The starting design was a 64-residue minibinder with three helices, set against a GNAT-family acetyltransferase from Holdemania. All structures and binding outcomes here were computed by a predictive model, and none was measured in an experiment.

Target sequence: MNIKKMIGEKVILSPLDSREAERLVHWINDLEVTLGTTLAASNITLEKESEILKQMEQGGRDFLIIARDSKQPIGTCGITNWDPVNQWASVGIMIGDRNYHNQGCGSEALGLLCDYCLNLLNCHSVRLEVYSYNLPAIACYKKVGFEECGRYHQAKKIGGQWYDCIQMELFAEQFESRWVKPAVSRRQVKA

Starting binder sequence: SREAEEIYKEAIKIMNMSRQGADPDEVRRRYRDAKRRLAEYARREGQDDSYSVISILLLRMGIP

Predicted complex (target, then binder):
């Protein structure tokens, strides 16, 4: 992968590339990957995933998460909804490679995406939703600086049991920019 | 079919509108309409391959 949009210490965010459809279809059909998403019940073929990815890459708001140590795609993230008038964006993230779960890659990728939303799209806030059973994801989001602001009770039924849909938000004032603001500062300093 | 193609194109347009910052109320209105059209299509034509692709696309949008 030779396109590097956002460069972190552990991960790189690269524009979504529909040539990765085979990798992504394996993730979407893996319950361990999709359990915390809206896609757990999906049954999708490579052909259908390829069609969807070609459309998603046209939008320009979706990214592959590339692990720096292996140089392989390990997940996706992106903007799902954006209101530039009221200055908020909703985001999503999925770490598809289970070897990279709980190793800080998700929090760094999300931090880069939030920096993009807050400091290049100039959003006042970033939002996401997480199901109440997804404790690892909640911990990851809190590490980035998200805090619960609401929830829909009994909004997700899985395994015969009802769970909540937790709404979390992050404001620009609470966010430490590790990508955009340092880049601006470097430009303000001669060589 | 032409009808399924039209619904698919509308779903793609909704996705792009949402990601590019179109009016969220208009995005939601179009989303609900697309879901209604897809349900009507399925009643007449069944849940064929076109239905499956459009249904998954709408589900992935995460529009409330």
């Amino acid at each position: 992968m030779n396109i590097k949009k956002m460069i972190g210490e552990k991960v790189i965010l690269s524009p979504l590339d529909s040539r990765e459809a085979e990798r992504l279809v394996h993730w979407i059909n893996d319950l361990e990957v999709t359990l915390g998403t809206t896609l757990a019940a999906s049954n999708i073929t490579l052909e259908k995933e390829s069609e969807i990815l070609k459309q998603m890459e046209q939008g320009g708001r979706d990214f592959l998460i590339i692990a720096r140590d292996s140089k392989q795609p390990i997940g996706t993230c992106g903007i799902t909804n954006w209101d530039p008038v009221n200055q908020w964006a909703s985001v999503g993230i999925m770490i598809g490679d289970r070897n990279y779960h709980n190793q800080g890659c998700g929090s760094e990728a999300l931090g880069l995406l939030c920096d993009y939303c807050l400091n290049l799209l100039n959003c006042h806030s970033v939002r996401l939703e997480v199901y109440s059973y997804n404790l690892p994801a909640i911990a990851c989001y809190k590490k980035v600086g998200f805090e619960e602001c609401g929830r829909y009770h009994q909004a997700k039924k899985i395994g015969g049991q009802w769970y909540d849909c937790i709404q979390m938000e992050l404001f620009a004032e609470q966010f430490e920019s590790r990508w955009v603001k340092p880049a601006v500062s470097r430009r303000q300093v001669k060589a | 079919s032409r009808e399924a193609e039209e619904i698919y194109k509308e779903a793609i347009k909704i996705m792009n509108m949402s990601r590019q910052g179109a009016d969220p109320d208009e995005v939601r209105r179009r989303y609900r309409d697309a879901k209604r059209r897809l349900a009507e299509y399925a009643r007449r034509e069944g849940q064929d391959d076109s239905y499956s692709v459009i249904s998954i696309l709408l589900l992935r949008m995460g529009i409330p």

On the binder's first helix, Ile12 and Met15 rested against target Gln55, with Met15 also reaching target Met56. Binder Ser18 hydrogen-bonded to the target strand running from Thr80 to Trp82. Beside it, Arg19 formed a salt bridge with target Asp62, and Gln20 bonded to the backbone of target Gly59. The second helix brought Pro24 against target Asp83 and Trp88. The third laid Val53, Ile56 and Arg60 across a target surface made of Leu39, Ile44, Lys48, Glu49 and Ile52. Each mutant was built on the best binder so far, called the working design.

The first mutant combined Tyr8Leu in the first helix with Ser52Glu in the third, and the modelled interaction stayed about the same. Tyr8 had only grazed target Glu51 and Gln55, and leucine grazed just Glu51. The new glutamate turned a faint contact with target Lys48 into a salt bridge. Binder Asp49 also paired with that lysine, and binder Leu59 settled against target Leu39. These added contacts brought no net benefit, so neither mutation was kept.

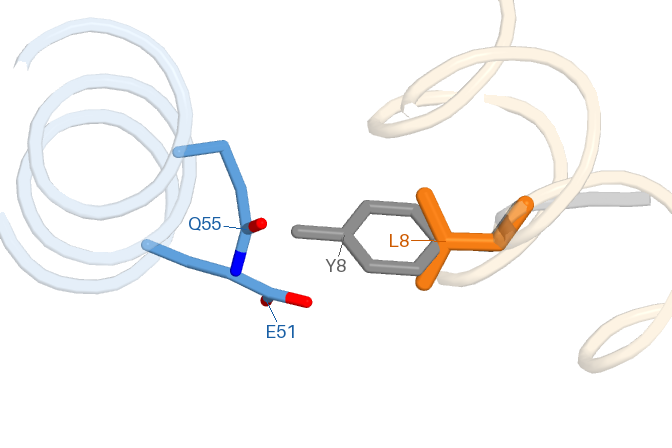
Tyr8Leu is shown near target Glu51 and Gln55, with the old side chain in gray, the new one in orange and target residues in blue. Each close-up shows one of several predicted models, with close polar atoms joined by dashes; the text counts only contacts that most of the models share.

Asp49Ala, in the third helix, made the modelled interaction weaker. The aspartate had held no steady contact with the target, yet without it the binder could not be placed reliably. Direct contacts did not explain this, though a negative charge near target Lys48 may have helped from a distance.

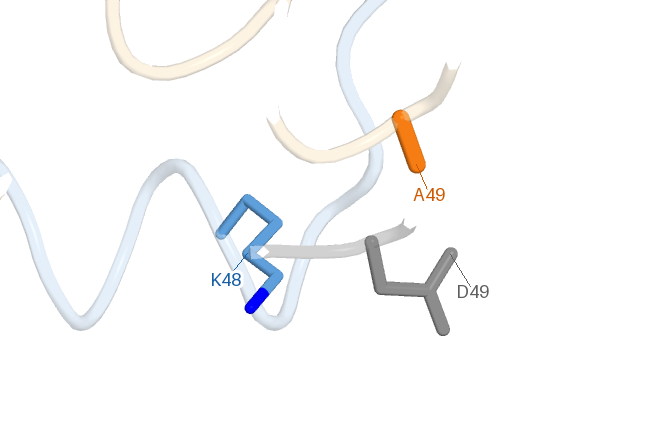
Asp49Ala is shown beside target Lys48.

With Arg60Ile, farther along that helix, the modelled interaction got weaker. Arginine had done two jobs, lying against target Leu39 and Ile52 while pairing its charged tip with target Glu49. Isoleucine offered a nonpolar surface but neither the reach nor the charge, which may be why the mutant had no dependable position on the target.

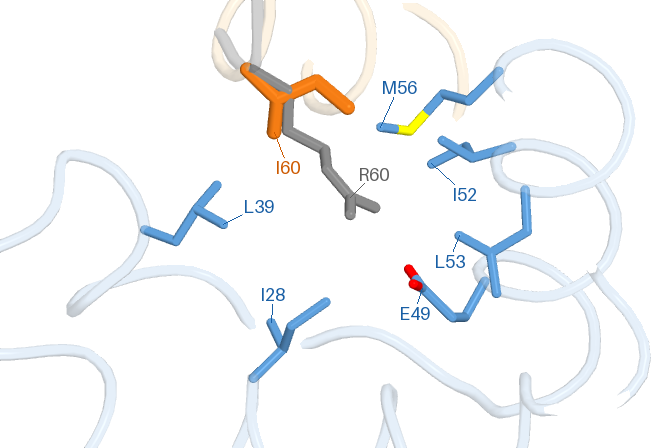
Arg60Ile is overlaid on the working design's pose near target Leu39, Glu49 and Ile52.

Arg60Met put a different side chain at the same site and also weakened the modelled interaction. Long and unbranched, methionine is a closer match to arginine's hydrocarbon stalk, but the binder's placement was still uncertain. This suggested that covering target Leu39 and Ile52 was not enough without the salt bridge to target Glu49.

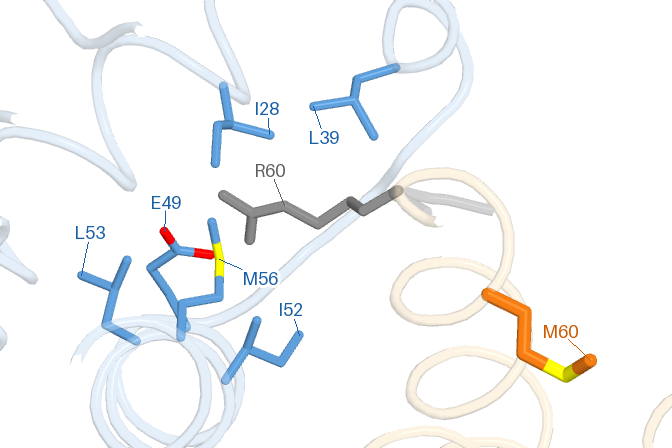
Arg60Met is laid onto the working design's pose among target Leu39, Glu49, Ile52 and Met56.

Pairing Ser18Gln with Arg60Phe gave a weaker modelled interaction, with no trustworthy arrangement of the complex. One mutation lengthened the small residue that had bonded to target Thr80, Asn81 and Trp82. The other put an uncharged ring in place of the partner of target Glu49. Either could have been responsible.

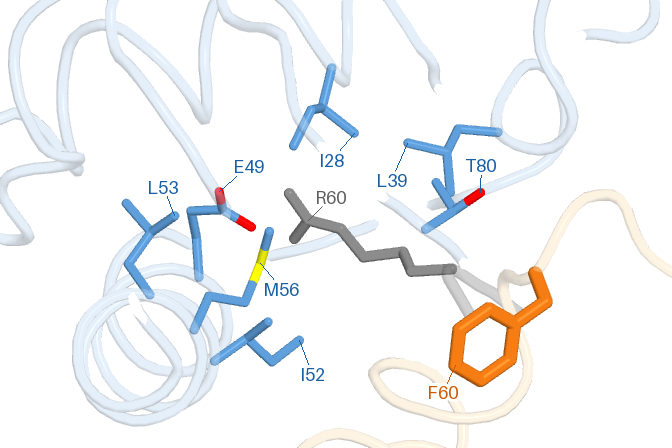
Arg60Phe is superimposed on the working design's pose beside target Leu39, Glu49 and Ile52.

The next mutant carried Ser18Leu and Arg60Ile, and again the modelled interaction got weaker. Leucine's side chain could offer no hydrogen bond to the target strand, and the binder's position was left in doubt. Since Arg60Ile had already been harmful alone, however, this pair said little about leucine itself.

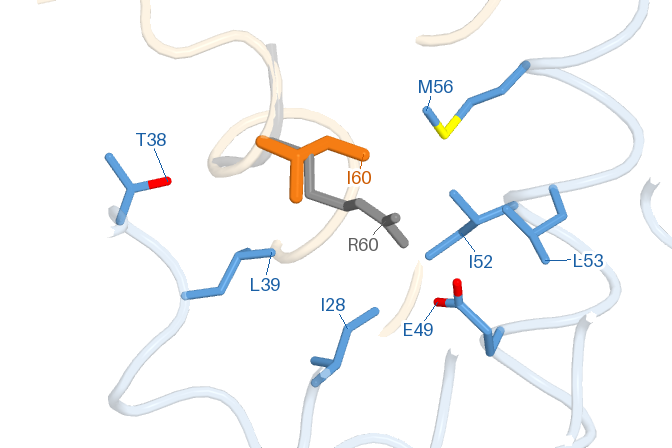
Arg60Ile is overlaid on the working design's pose with target Thr38, Leu39, Glu49 and Ile52.

In the first helix, Arg19Trp weakened the modelled interaction. Arginine had lain along target Arg61 and paired with target Asp62, whereas the mutant could not be docked with confidence. Tryptophan can stack against an arginine, but it cannot answer an aspartate's charge, and its rigid bulk may also have fitted poorly.

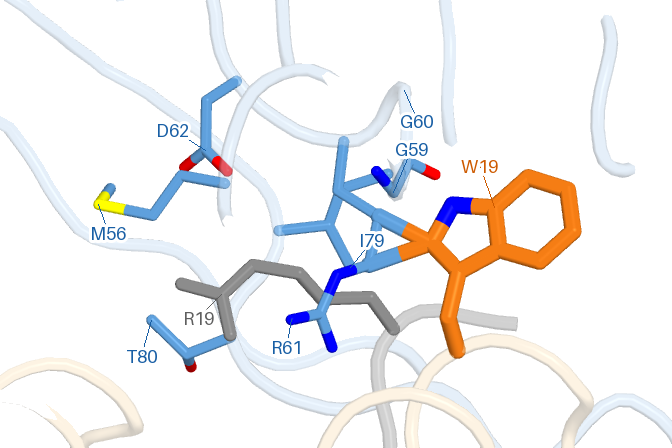
Arg19Trp is shown among target Arg61, Asp62, Ile79 and Thr80.

When Ile12Glu and Gln20Trp were made together, the modelled interaction got weaker and no reliable binding mode emerged. Glutamate put a charge where a nonpolar side chain had leaned on target Gln55. Tryptophan replaced the flexible residue that had bonded to the backbone of target Gly59. Both were plausible costs, and this mutant could not separate them.

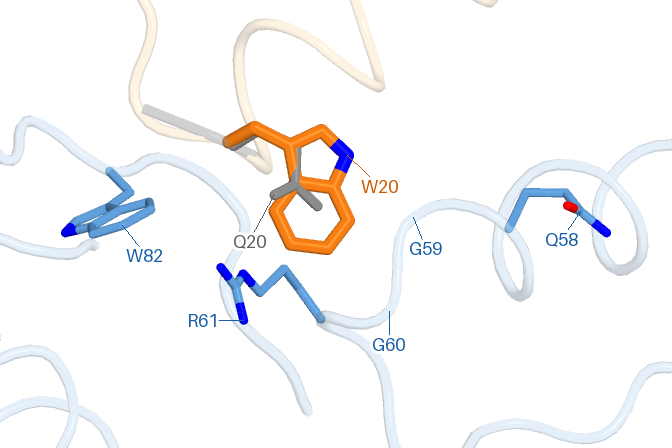
Gln20Trp is laid onto the working design's pose near target Gln58, Gly59 and Arg61.

Ile12Val with Arg19Ser likewise left the modelled interaction weaker and the binder's placement unsettled. Valine trimmed only one carbon from the side chain facing target Gln55, while serine gave up the length and charge that had engaged target Arg61 and Asp62. Given the result for Arg19Trp, losing arginine seemed the likelier cause, though valine was not cleared.

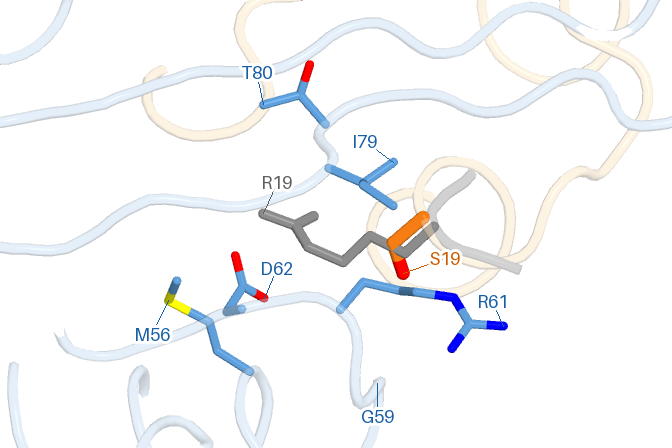
Arg19Ser is shown with target Arg61, Asp62, Ile79 and Thr80.

Ser18Gln on its own made the modelled interaction weaker. Serine had bonded to target Asn81 and the backbone of target Thr80, while its own backbone paired with that of target Trp82. With glutamine, the binder had no clear position. Backbone pairing requires two chains to come very close, so even a polar replacement may simply have been too long. The working design was still the starting sequence.

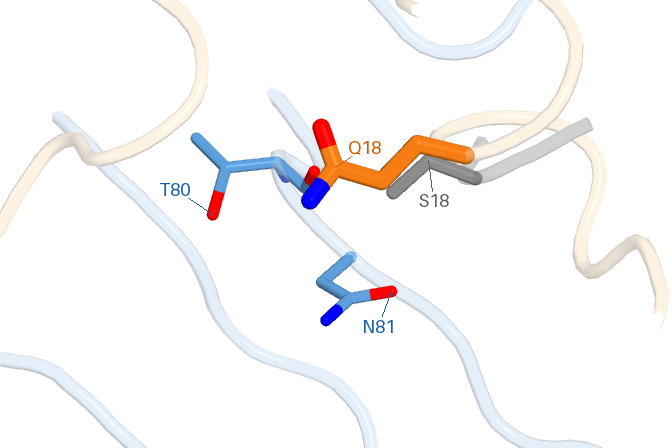
Ser18Gln is shown beside target Thr80 and Asn81.

Pro24Met, at the start of the second helix, strengthened the modelled interaction. Methionine lay against target Asp83 and Trp88 just as proline had, and elsewhere the backbone of binder Gly62 gained a hydrogen bond to target Asn81. The longer, flexible side chain may have moulded itself better to the tryptophan ring, or removing proline may have let the backbone adjust. Met24 entered the working design.

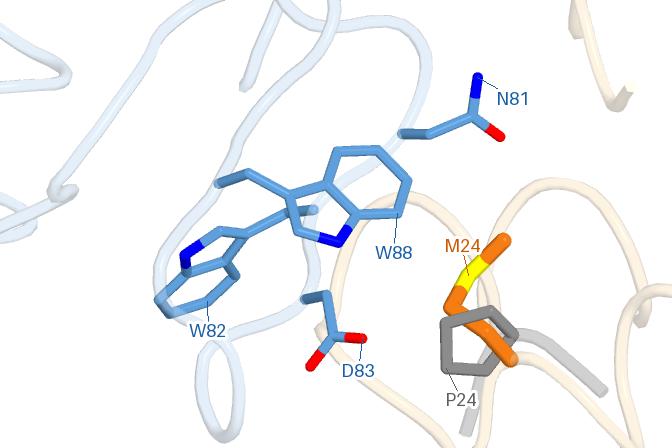
Pro24Met is shown against target Asn81, Trp82, Asp83 and Trp88.

With Ile56Gln, in the third helix, the modelled interaction got much stronger. Isoleucine had rested against target Ser42, Ile44 and Ile52. Glutamine kept the contact with both isoleucines and formed a hydrogen bond to the serine. It probably suited this mixed surface because its methylene groups could cover the nonpolar part while its amide met the polar part.

The interface shifted elsewhere too. Binder Tyr8 bonded to target Gln55, binder Ala22 paired backbones with target Trp82, and binder Ser52 closed against target Lys48. Hydrogen bonds from binder Arg19 to the backbone of target Ile79 and from binder Gly62 to target Asn81 were lost. The benefit may therefore have been partly a better overall fit. Gln56 was carried forward with Met24.

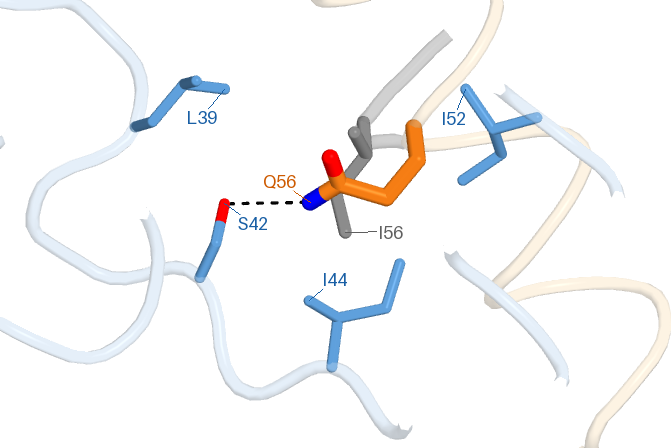
Ile56Gln is shown among target Leu39, Ser42, Ile44 and Ile52.

Combining Ile12His with Met61Tyr made the modelled interaction much weaker, leaving no credible placement for the binder. Histidine put a polar ring where isoleucine had met target Gln55. Binder Met61, at the end of the third helix, had bonded to target Asn81 through its backbone. Tyrosine could in principle do the same, so any harm there may have come from its bulk. Neither mutation was tried alone, and both were dropped.

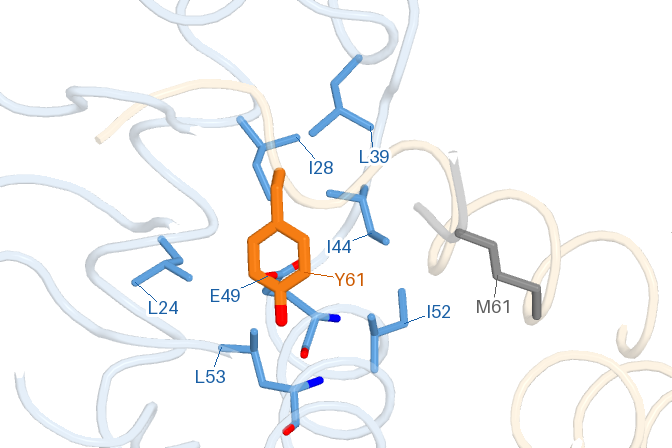
Met61Tyr is superimposed on the working design's pose near target Ile28, Leu39, Glu49 and Ile52.

Asn16His in the first helix and Ser52Glu in the third together made the modelled interaction stronger. Asparagine had only brushed target Gly59, whereas histidine bonded to the backbone of target Gln55. Glutamate replaced simple contact with target Lys48 by a salt bridge. Binder Arg19 also gained a bond to the backbone of target Thr80, and binder Gly62 took over from Met61 in bonding to target Asn81. Ser52Glu had brought no net gain earlier, but with a different partner mutation and background, so the credit could not be assigned. Both mutations joined the working design.

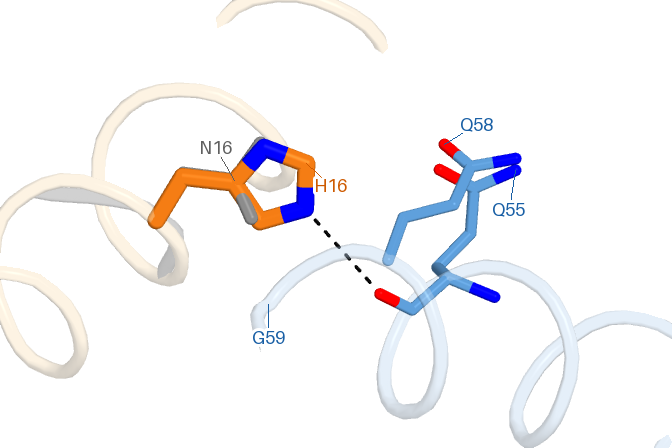
Asn16His is shown near target Gln55, Gln58 and Gly59.

Val53Ile, in the third helix, left the modelled interaction essentially unchanged. Valine had touched target Lys48 and Glu51, and isoleucine retained only the lysine. The extra carbon apparently found nothing useful to fill, and valine stayed.

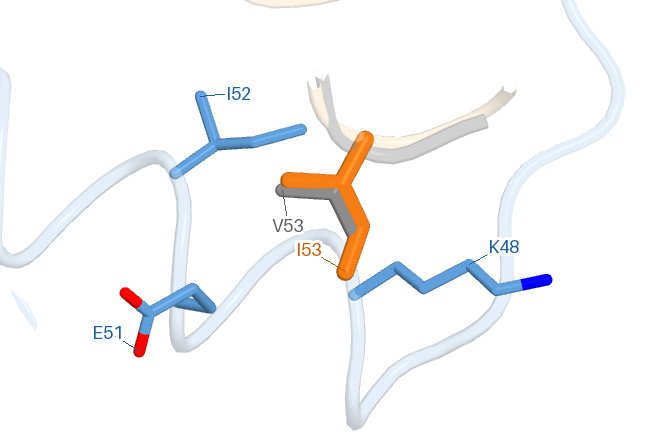
Val53Ile is shown beside target Lys48, Glu51 and Ile52.

A mutant with Gln56Leu and, in the binder's tail, Ile63Tyr had a weaker modelled interaction. Leucine still covered target Ile44 and Ile52 but could not bond to target Ser42. Tyrosine, like the isoleucine before it, only skimmed target Asn81. Binder Ser18 gained packing against that asparagine, while binder Gly62 lost its bond to it and binder Val53 lost touch with target Glu51. The missing bond to Ser42 was the likeliest cause, in keeping with Ile56Gln, although the tail mutation may have contributed. Neither was kept.

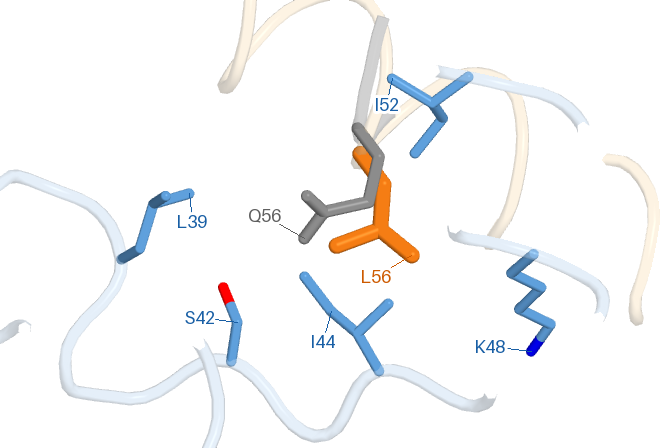
Gln56Leu is shown among target Ser42, Ile44 and Ile52.

After Leu59Pro, in the third helix, the modelled interaction got far weaker. Leucine had nestled against target Thr38 and Leu39, and the mutant could not be positioned with any assurance. Proline lacks the backbone amide hydrogen that a helix relies on, so it probably both removed that packing and distorted the stretch carrying binder Gln56 and Arg60. The working design kept its leucine.

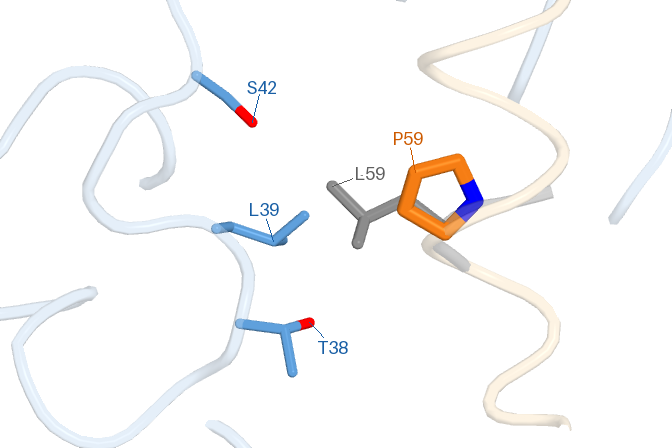
Leu59Pro is overlaid on the working design's pose beside target Thr38, Leu39 and Ser42.

The best design in the series carried Asn16His, Pro24Met, Ser52Glu and Ile56Gln. Its modelled interaction was much stronger than that of the starting design, and its interface was predicted with confidence.

Final binder sequence: SREAEEIYKEAIKIMHMSRQGADMDEVRRRYRDAKRRLAEYARREGQDDSYEVISQLLLRMGIP

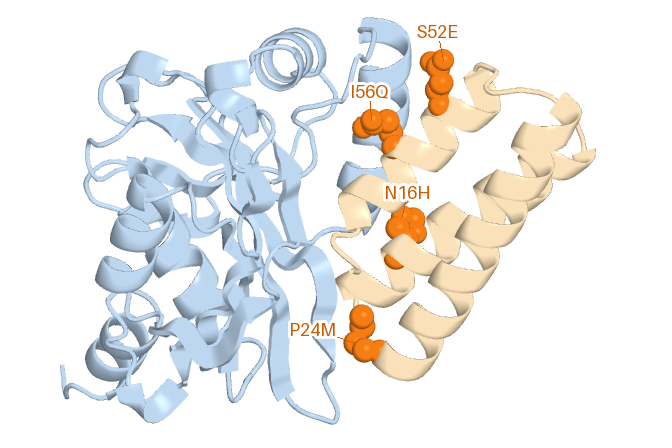
The whole final complex is shown with the target in pale blue, the binder in pale orange and the side chains that differ from the start as orange spheres.

Taken together, the predictions favored a binder that combined nonpolar packing with well-placed polar groups. On the first helix, this meant a small serine at 18 against the target's Thr80 to Trp82 strand, and arginine at 19 for target Asp62. Isoleucine at 12 and hydrogen-bonding residues at 16 and 20 accompanied them, although the evidence for these came only from paired mutations. On the second helix, methionine at 24 was preferred to proline against target Asp83 and Trp88.

On the third helix, the predictions most strongly rewarded glutamine at 56, which reached target Ser42 while covering target Ile44 and Ile52. They also favored leucine at 59 against target Thr38 and Leu39, arginine at 60 for target Glu49, and acidic residues near target Lys48, at 49 and less certainly at 52. The changes to avoid were enlarging binder residue 18, removing the charges at 19, 49 or 60, making 56 purely nonpolar, combining rings at 12 and 61, and putting proline inside the third helix.